Designing a minibinder against a SipL SPOCS domain-containing protein

Our target is a SipL SPOCS domain-containing protein from an unclassified Desulfotomaculum.

Here is its sequence, which may be just one domain: MKSPFCQALINGDLQIPCNKPPVEQIINSHVEPKIDRIIVISEKIIVRGHVEINIEYVANVCDNSQPVHFVHFLVFFDCFIHYPCLKPGSDVKVCPEIEYSEFILIDDKTFSKFVVVKISADVKQELASDFRKNPFIRNFSPQIRNCNPVNIHCPIISSYYYKKND

And here is our starting minibinder: MSYEEKFLELSEENKEIFFNILSYFVKEYEKTDLSKEEIKEIIEESNANAFRHIPELKELFEELIN

Computed backbone of the complex, before any changes:
Amino acid sequence: MKSPFCQALINGDLQIPCNKPPVEQIINSHVEPKIDRIIVISEKIIVRGHVEINIEYVANVCDNSQPVHFVHFLVFFDCFIHYPCLKPGSDVKVCPEIEYSEFILIDDKTFSKFVVVKISADVKQELASDFRKNPFIRNFSPQIRNCNPVNIHCPIISSYYYKKND
Amino acid sequence: MSYEEKFLELSEENKEIFFNILSYFVKEYEKTDLSKEEIKEIIEESNANAFRHIPELKELFEELIN
């Protein structure tokens, strides 16, 4: 199997907050991907992350002073990496990278965004581990992979949620 | 529809709830001597109201742990 990865497409609008002035022109943009959570189940890695978007812009103000402003956005993504022979609870390393980003001013309070995040997986082969207790092991076919381990550490949360429109 | 597609169609709130449920399942199975079925029962009891109100979560959970 080739080095497994997934791609998250982040597309849509970004609305300037009400307390920020309207936009005349984009000066610069910066996008940084972050991984928030990883869950390893049988032959899959479920990744939750976000991108931090920073846009520097010239504000459209009445006095024509052209002040520079910054605006920040957080946009979440989820991605499934299919990983043959992956055992639940395996040490997994994921490496996010921005493959493409584009921001276009569509009106003076709104940007259009298009971002592609690639998340690559790297897993240490656990040749001597006992996996018989793991509930997700099915049709296991071990293959040696050269992946660096990542500790999967998620907080235990039990929660109740009521959906208002029901 | 695949479980991946079912997950991606959840609201952001429901995705977070599902992540927490699944993370708990994996962690408890690794840390205890309880069977998959015993942990599943604990999760279904602990989240009975959520599963009743958002049946998609229960369907997805059962599909992924089986």
């Amino acid at each position: 199997m080739k080095s497994p990865f997934c791609q998250a497409l982040i597309n849509g609008d970004l609305q300037i907050p009400c307390n920020k002035p309207p936009v005349e022109q984009i000066i610069n943009s910066h996008v940084e991907p972050k991984i928030d959570r990883i869950i390893v189940i049988s032959e899959k890695i479920i990744v939750r992350g976000h991108v931090e978007i920073n846009i520097e812009y010239v504000a459209n103000v009445c006095d024509n002073s052209q002040p520079v402003h910054f605006v920040h956005f957080l946009v979440f993504f989820d991605c499934f990496i299919h990983y043959p022979c992956l055992k639940p609870g395996s040490d997994v390393k994921v490496c996010p990278e921005i493959e493409y980003s584009e921001f276009i001013l569509i009106d003076d309070k709104t940007f259009s965004k298009f971002v592609v995040v690639k998340i690559s997986a790297d897993v240490k082969q656990e040749l001597a581990s006992d996996f018989r207790k793991n509930p997700f092991i099915r049709n296991f076919s071990p293959q040696i992979r050269n992946c660096n381990p990542v500790n999967i550490h998620c907080p235990i949360i039990s929660s109740y949620y009521y959906k208002k429109n029901d | 529809m695949s479980y991946e597609e079912k997950f991606l169609e959840l609201s952001e709130e429901n995705k977070e709830i599902f992540f927490n449920i699944l993370s708990y399942f994996v962690k408890e199975y690794e840390k205890t001597d309880l069977s998959k079925e015993e942990i599943k029962e604990i999760i279904e009891e602990s989240n009975a109201n959520a599963f009743r109100h958002i049946p998609e979560l229960k369907e997805l959970f059962e599909e992924l742990i089986n």

Every structure and outcome here comes from computation, not from an assay.

1. We begin with N47I, in the binder's third helix, where Asn47 has no lasting contact with the target. From what the model says, N47I likely diminishes binding. The variant cannot be placed reliably on the target, and the contacts don't tell us why. We keep the starting design.

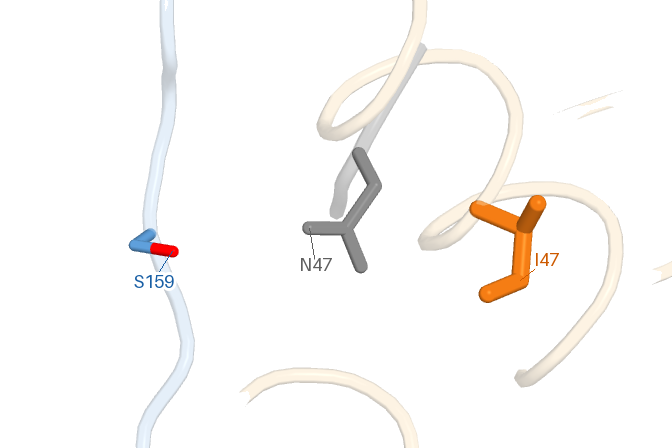
N47I is overlaid on the earlier pose near target Ser159, with the old side chain gray, the new one orange and the target blue. In every panel, a dashed line is a polar contact in that particular model; a bond that most other predictions lack is treated as absent in the text.

2. Next come L8Q and Y24F. Binder Leu8 rests against target Asp78, while Tyr24 has no regular partner. This pair has a roughly neutral influence on predicted binding. The pose shifts and Gln8 hydrogen-bonds to the backbone of Asp78, but binder Lys15 stops leaning on target Arg48. Gain and loss may cancel, and we keep neither replacement.

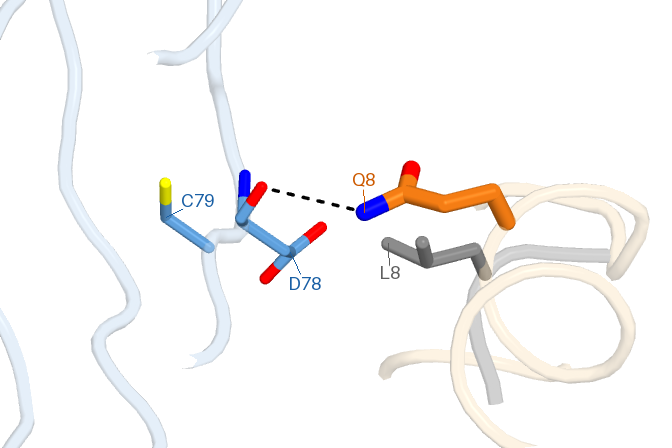
L8Q is shown with target Asp78 and Cys79.

3. Now take F19L, in the second helix. Phe19 lies against target Arg37, Ile39, Ile46 and Arg48, with a backbone hydrogen bond to Arg37. Once F19L is introduced, the binder is predicted to bind more tightly. Leu19 keeps all those contacts except Ile46, and the pose shifts, so perhaps the smaller side chain lets the helix settle better. This becomes the best design so far.

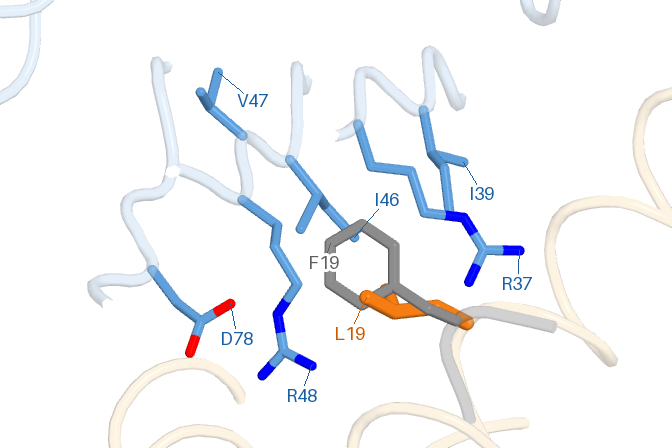
F19L appears among target Arg37, Ile39, Ile46 and Arg48.

4. Consider F7K with Y29D. Binder Phe7 sits on target Asp78 and Phe80, and Tyr29 on target Pro88 and Ile137. Against the best design so far, this variant loses heavily on predicted affinity. No dependable pose emerges. Trading two packed rings for charges plausibly removes nonpolar contact, though we can't divide the blame.

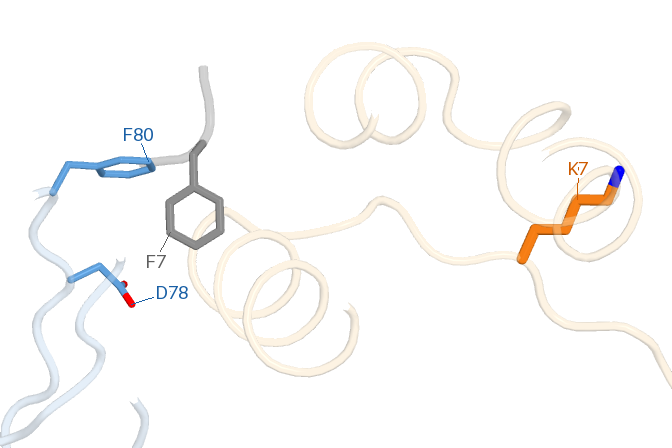
F7K is overlaid on the earlier pose beside target Asp78 and Phe80.

5. This design combines V26L and Y29K in the second helix. Val26 just grazes target Val40, Ile41, Pro88 and Gly89, while Tyr29 rests on Pro88 and Ile137. What the pair does, basically, is sharply reduce predicted binding. The binder's placement becomes uncertain. Losing the tyrosine ring is a possible cause shared with design 4, but the larger leucine could also crowd the surface.

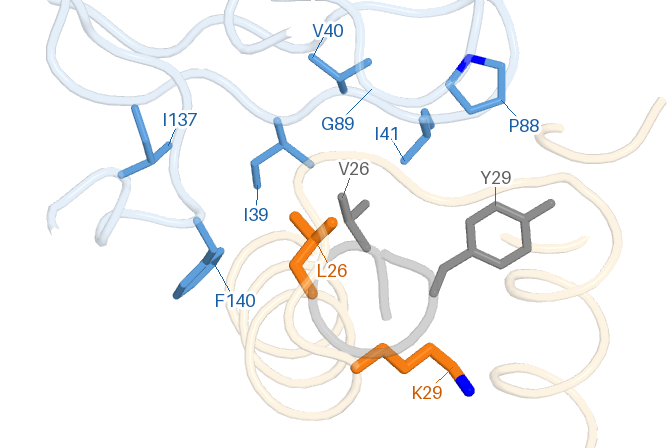
V26L and Y29K are shown with target Val40, Ile41, Pro88, Gly89 and Ile137.

6. We turn to K15M and N20D. Binder Lys15 forms a salt bridge with target Asp78 and lies against the like-charged Arg48; binder Asn20 hydrogen-bonds to target Arg37. From what the model says, these replacements likely diminish binding a great deal. There is no trustworthy pose to inspect. Methionine cannot form the salt bridge, which may matter, but neither replacement is tested alone.

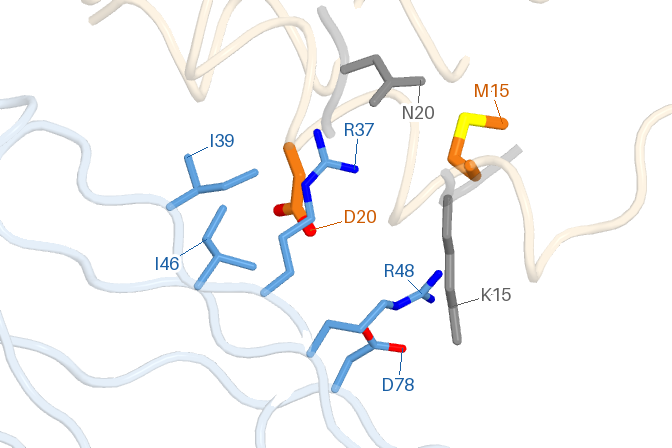
K15M and N20D are overlaid on the earlier pose near target Arg37, Arg48 and Asp78.

7. Next we have F7Y and S23E. Binder Phe7 contacts target Asp78 and Phe80, and Ser23 hydrogen-bonds to target Arg37. Together, these replacements are predicted to favor binding. Tyr7 keeps the ring's packing and adds a hydrogen bond to Asp78, while Glu23 forms a salt bridge with Arg37. Binder Leu22 also gains contact with target Ile41, and Leu64 with Phe80. Either new polar interaction could help, and we carry both replacements forward.

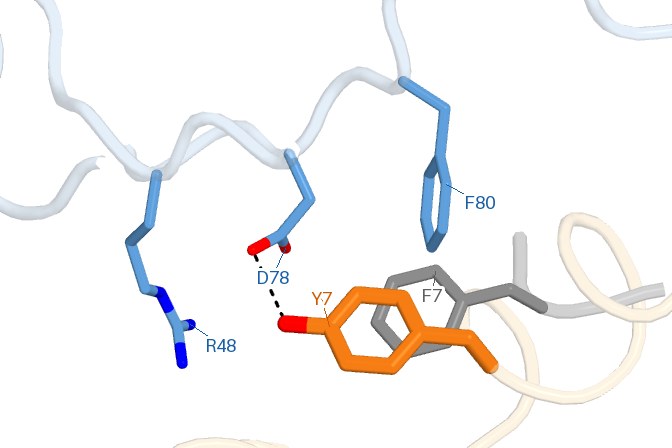
F7Y is shown with target Arg48, Asp78 and Phe80.

8. Now for K15R with E23Y. Binder Lys15 pairs with target Asp78 and rests on Arg48, and Glu23 pairs with target Arg37. Once these are introduced, we have a weaker binder in the prediction. The pose shifts, and Arg15 keeps the salt bridge but sits near the positive Arg48. Tyr23 only brushes target Arg37 and Ile39. Repulsion, the lost Arg37 bridge, or both may be responsible.

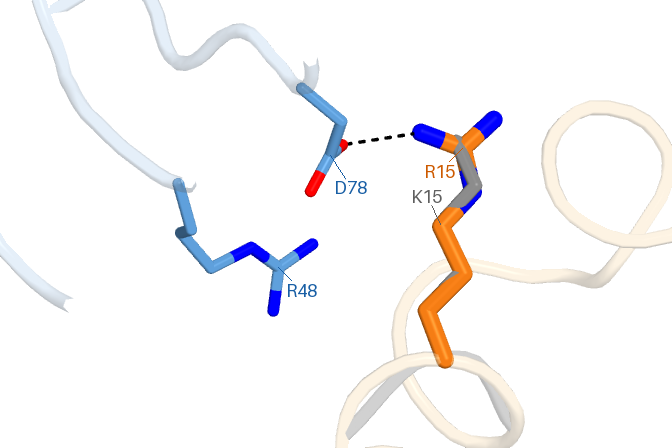
K15R appears near target Arg48 and Asp78, with the old binder overlaid on the new pose.

9. Here K15R comes with E23D, so the same two salt bridges, to target Asp78 and Arg37, are in play. Against the best design so far, this variant loses on computed affinity. Arg15 behaves as before, and Asp23 hardly reaches target Arg37 or Ile39. Aspartate keeps the charge but may be too short; with K15R in both designs, we can't be sure.

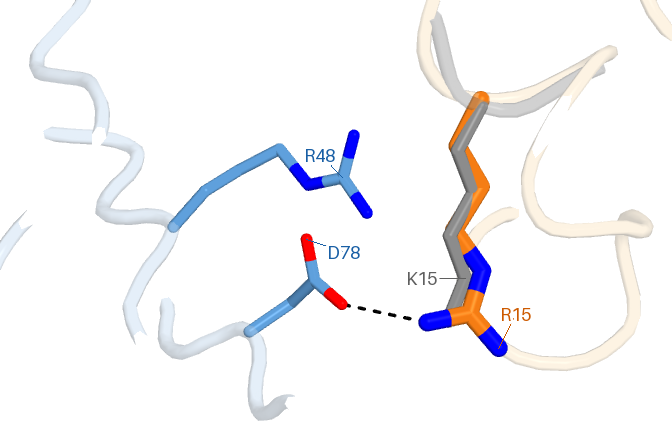
K15R is drawn beside target Arg48 and Asp78, with the old binder fitted onto the new pose.

10. Take Y3Q and N20Q. Binder Tyr3 lies against target Lys44 and Phe80, and Asn20 hydrogen-bonds to target Arg37. What they do, basically, is leave predicted binding about as it was. In a shifted pose, Gln3 hydrogen-bonds to Lys44 and binder Glu4 to the backbone of Phe80, while binder Gln20 and Leu19 lack the earlier hydrogen bonds to Arg37. It looks like an even trade, and we keep neither.

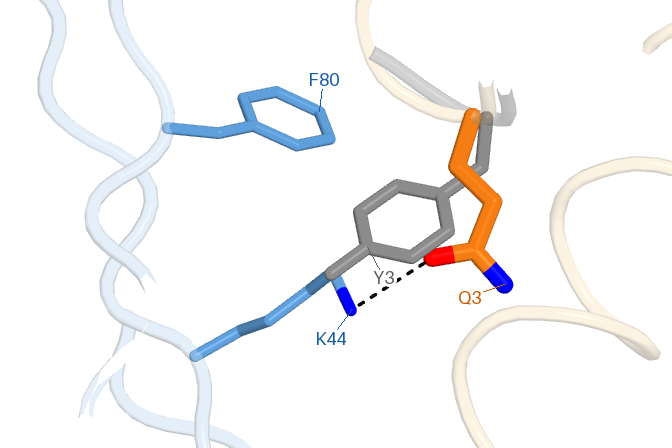
Y3Q appears with target Lys44 and Phe80, the old binder overlaid on the new pose.

11. Next are E30M and L64I. Binder Glu30 skims target Asn139 and Phe140; Leu64, in the fourth helix, touches target Ile41, Lys44 and Phe80. From what the model says, this pair likely enhances binding. The pose moves, with Met30 against target Gly89 and Asn139, and Ile64 against Ile41. Methionine may suit that surface better than a charge does, or isoleucine may help reseat the binder. Both go into the best design so far.

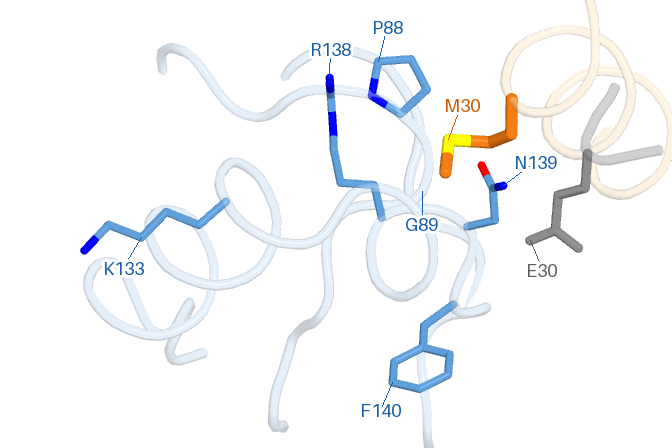
E30M is shown with target Pro88, Gly89, Asn139 and Phe140.

12. Now Y3Q comes with L22Y. Binder Tyr3 rests on target Lys44 and Phe80, and Leu22 on target Ile39. These interface replacements strongly disfavor binding in the model, which finds no convincing pose. Since Y3Q is tolerated in design 10, we might suspect that tyrosine is too bulky at position 22, though no design isolates it.

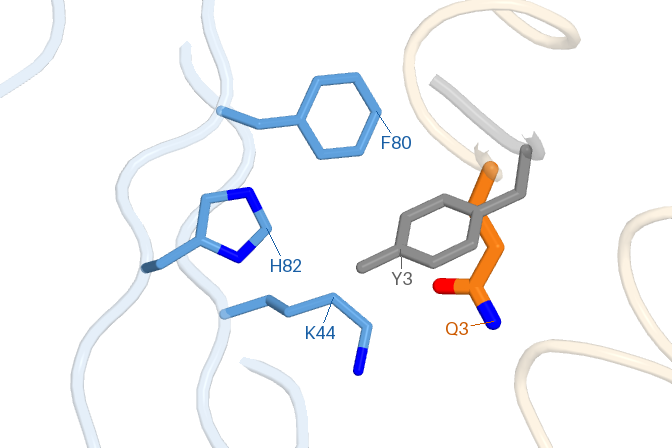
Y3Q is overlaid on the earlier pose near target Lys44, Phe80 and His82.

13. L19F puts phenylalanine back. Binder Leu19 currently contacts target Arg37, Ile39, Ile46 and Arg48, with its backbone hydrogen bond to Arg37. Once L19F is introduced, the binder is expected to be weaker. The ring adds contact with target Ile38, but the pose shifts and that hydrogen bond goes. As in design 3, fit seems to matter more than touching extra residues. Leucine stays.

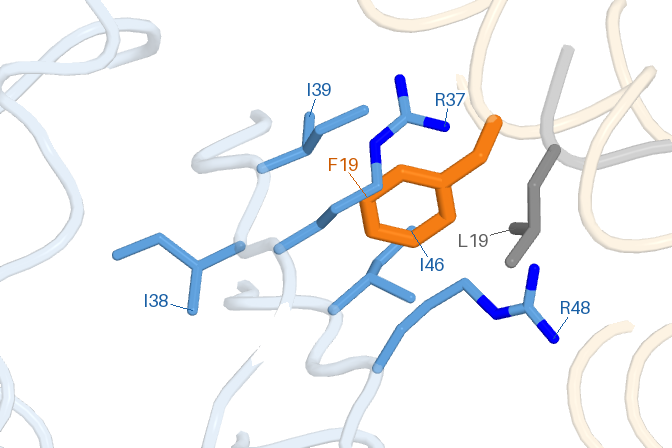
L19F appears among target Arg37, Ile38, Ile39, Ile46 and Arg48.

14. Consider I39T. This is the binder's own Ile39, in the third helix, with no consistent target contact. Against the best design so far, the variant loses on predicted affinity. Thr39 has no partner either, yet the pose shifts. Direct contacts don't explain this; perhaps the more polar side chain disturbs the packing of the binder's helices.

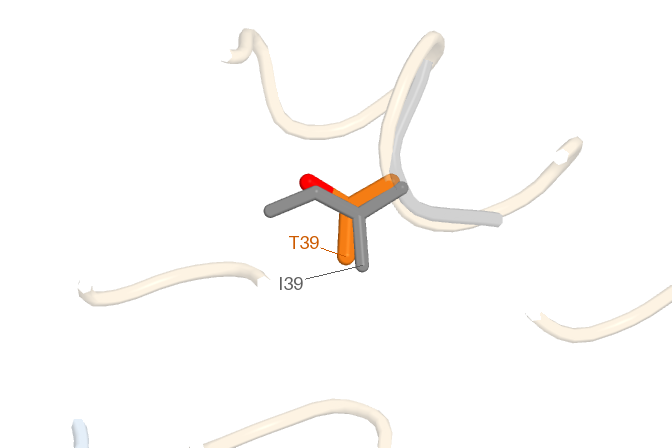
I39T is shown with the old binder overlaid on the new pose and no target residue near enough to draw.

15. Also in the third helix we have K36E, where Lys36 makes no lasting target contact. What K36E does, basically, is boost predicted binding. Glu36 hydrogen-bonds to target Ser42 and rests on Pro88. As the pose shifts, binder Tyr29 and Leu34 gain backbone hydrogen bonds to target Arg132. The wider interface probably outweighs some packing lost at target Asp78 and Ile46. We carry K36E forward.

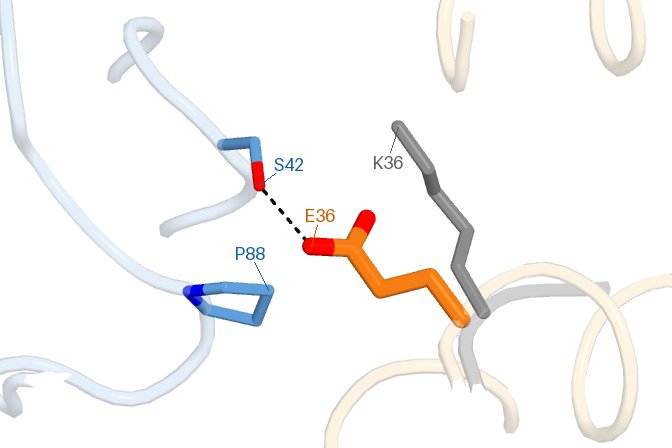
K36E appears with target Ser42 and Pro88, the old binder overlaid on the new pose.

16. Next is E16R, in the second helix, where Glu16 forms salt bridges with target Arg37 and Arg48. From what the model says, E16R likely has little or no effect on binding. Arg16 makes only glancing contact with Arg37, so those bridges apparently contribute little on balance. We stay with glutamate.

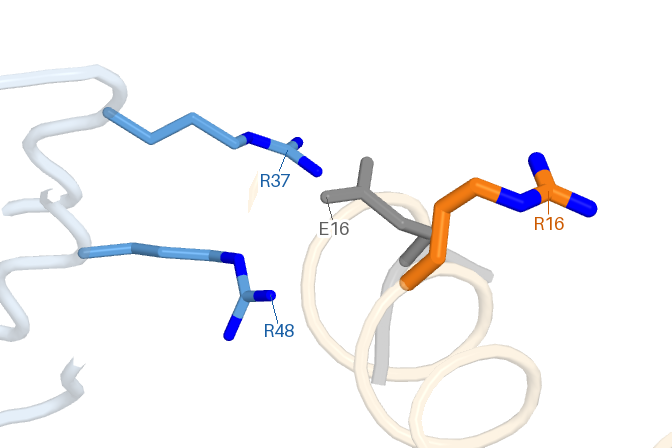
E16R is shown with target Arg37 and Arg48.

17. Now take K15S and L19D. Binder Lys15 pairs with target Asp78, close to Arg48, and Leu19 lies on target Arg37 and Ile39. This combination is predicted to disfavor binding. Asp19 gains salt bridges to Arg37 and Arg48, but Ser15 has none to Asp78. Binder Tyr7 switches its hydrogen bond from Asp78 to Arg48, and binder Glu12 loses its bridge to Arg48. The new charge pairs may not repay the disrupted network and the loss of a nonpolar side chain.

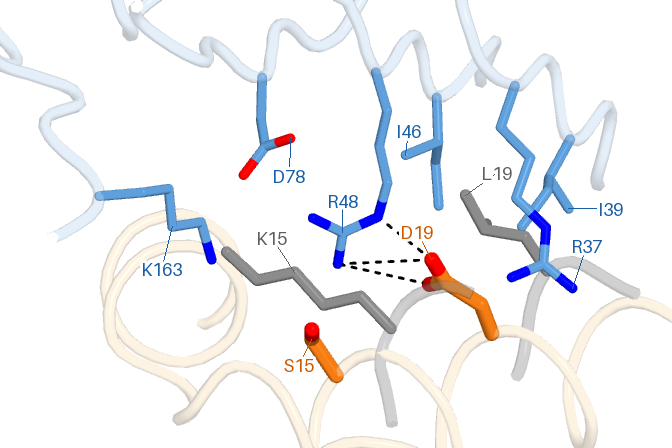
K15S and L19D appear with target Arg37, Ile39, Arg48 and Asp78.

18. We come to Y29N and T32S. Binder Tyr29 lies against target Pro88 and Arg132, with a backbone hydrogen bond to the latter, which loop residue Thr32 just brushes. Once both are introduced, the binder becomes far weaker in the prediction. Neither new residue holds a target contact, and binder Leu34 and Glu36 lose their hydrogen bonds to Arg132 and Ser42. Tyr29 probably anchors this patch, although T32S may contribute to the loss.

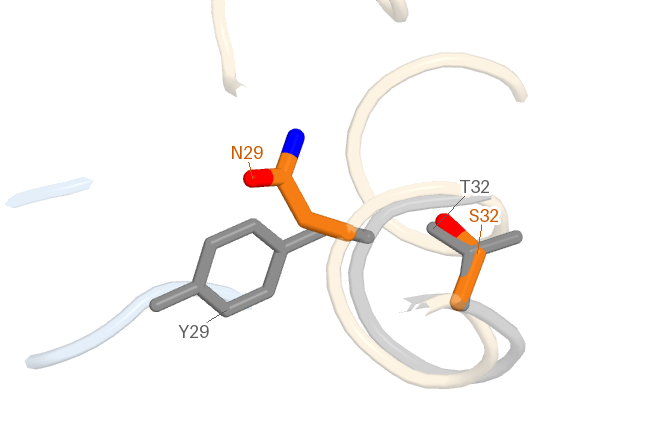
Y29N and T32S are shown with the old binder overlaid on the new pose and no target residue within drawing range.

19. Consider E16D, which shortens the binder glutamate that bridges target Arg37 and Arg48. Against the best design so far, this variant roughly ties on predicted affinity. Asp16 scarcely reaches either arginine, again suggesting that these bridges are dispensable. We don't keep the replacement.

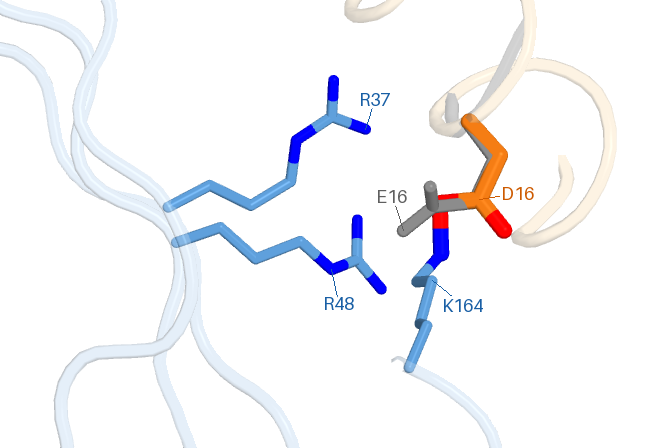
E16D appears near target Arg37, Arg48 and Lys164, with the old binder overlaid on the new pose.

The best overall is design 15, which carries F7Y, F19L, S23E, E30M, K36E and L64I. It is predicted to bind far better than the start, with a confidently modelled interface.

Here is its sequence: MSYEEKYLELSEENKEIFLNILEYFVKEYMKTDLSEEEIKEIIEESNANAFRHIPELKELFEEIIN

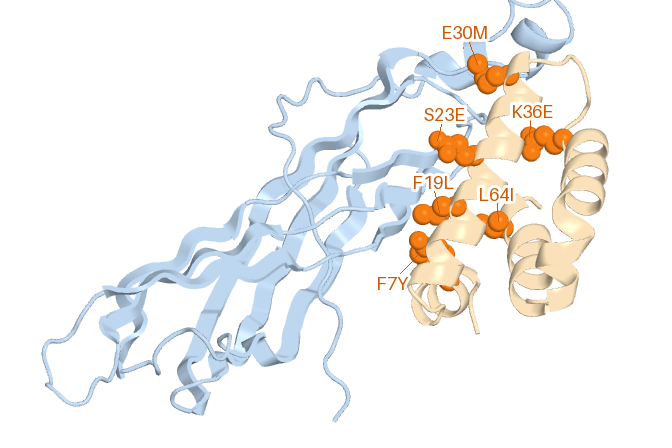
The whole final complex shows the target in pale blue and the binder in pale orange, with the side chains that differ from the start as orange spheres.

So what does this target want? Along its strands, the predictions favor nonpolar packing flanked by polar partners. Binder position 7 suits a ring on target Phe80, with tyrosine also bonding to Asp78. Position 19 prefers leucine to phenylalanine against target Ile39, alongside binder Leu22. Lysine at 15 pairs with target Asp78, and glutamate at 23 reaches target Arg37. Binder Ile64 supplies nonpolar contact with target Ile41.

Around the target's loops and Arg132, the predictions favor tyrosine at 29 on Pro88, methionine at 30 on Gly89, and glutamate at 36 bonding to Ser42. Of all these preferences, only those at 19 and 36 rest on single replacements; the others are inferred from pairs.

The predictions argue against trading the rings at 7 and 29 for charged or small polar residues, adding bulk at 19 or 22, and giving up the salt bridges at 15 and 23. They also favor keeping the binder's Ile39, although it has no steady contact with the target. Position 16, despite its salt bridges, appears to leave us room to vary.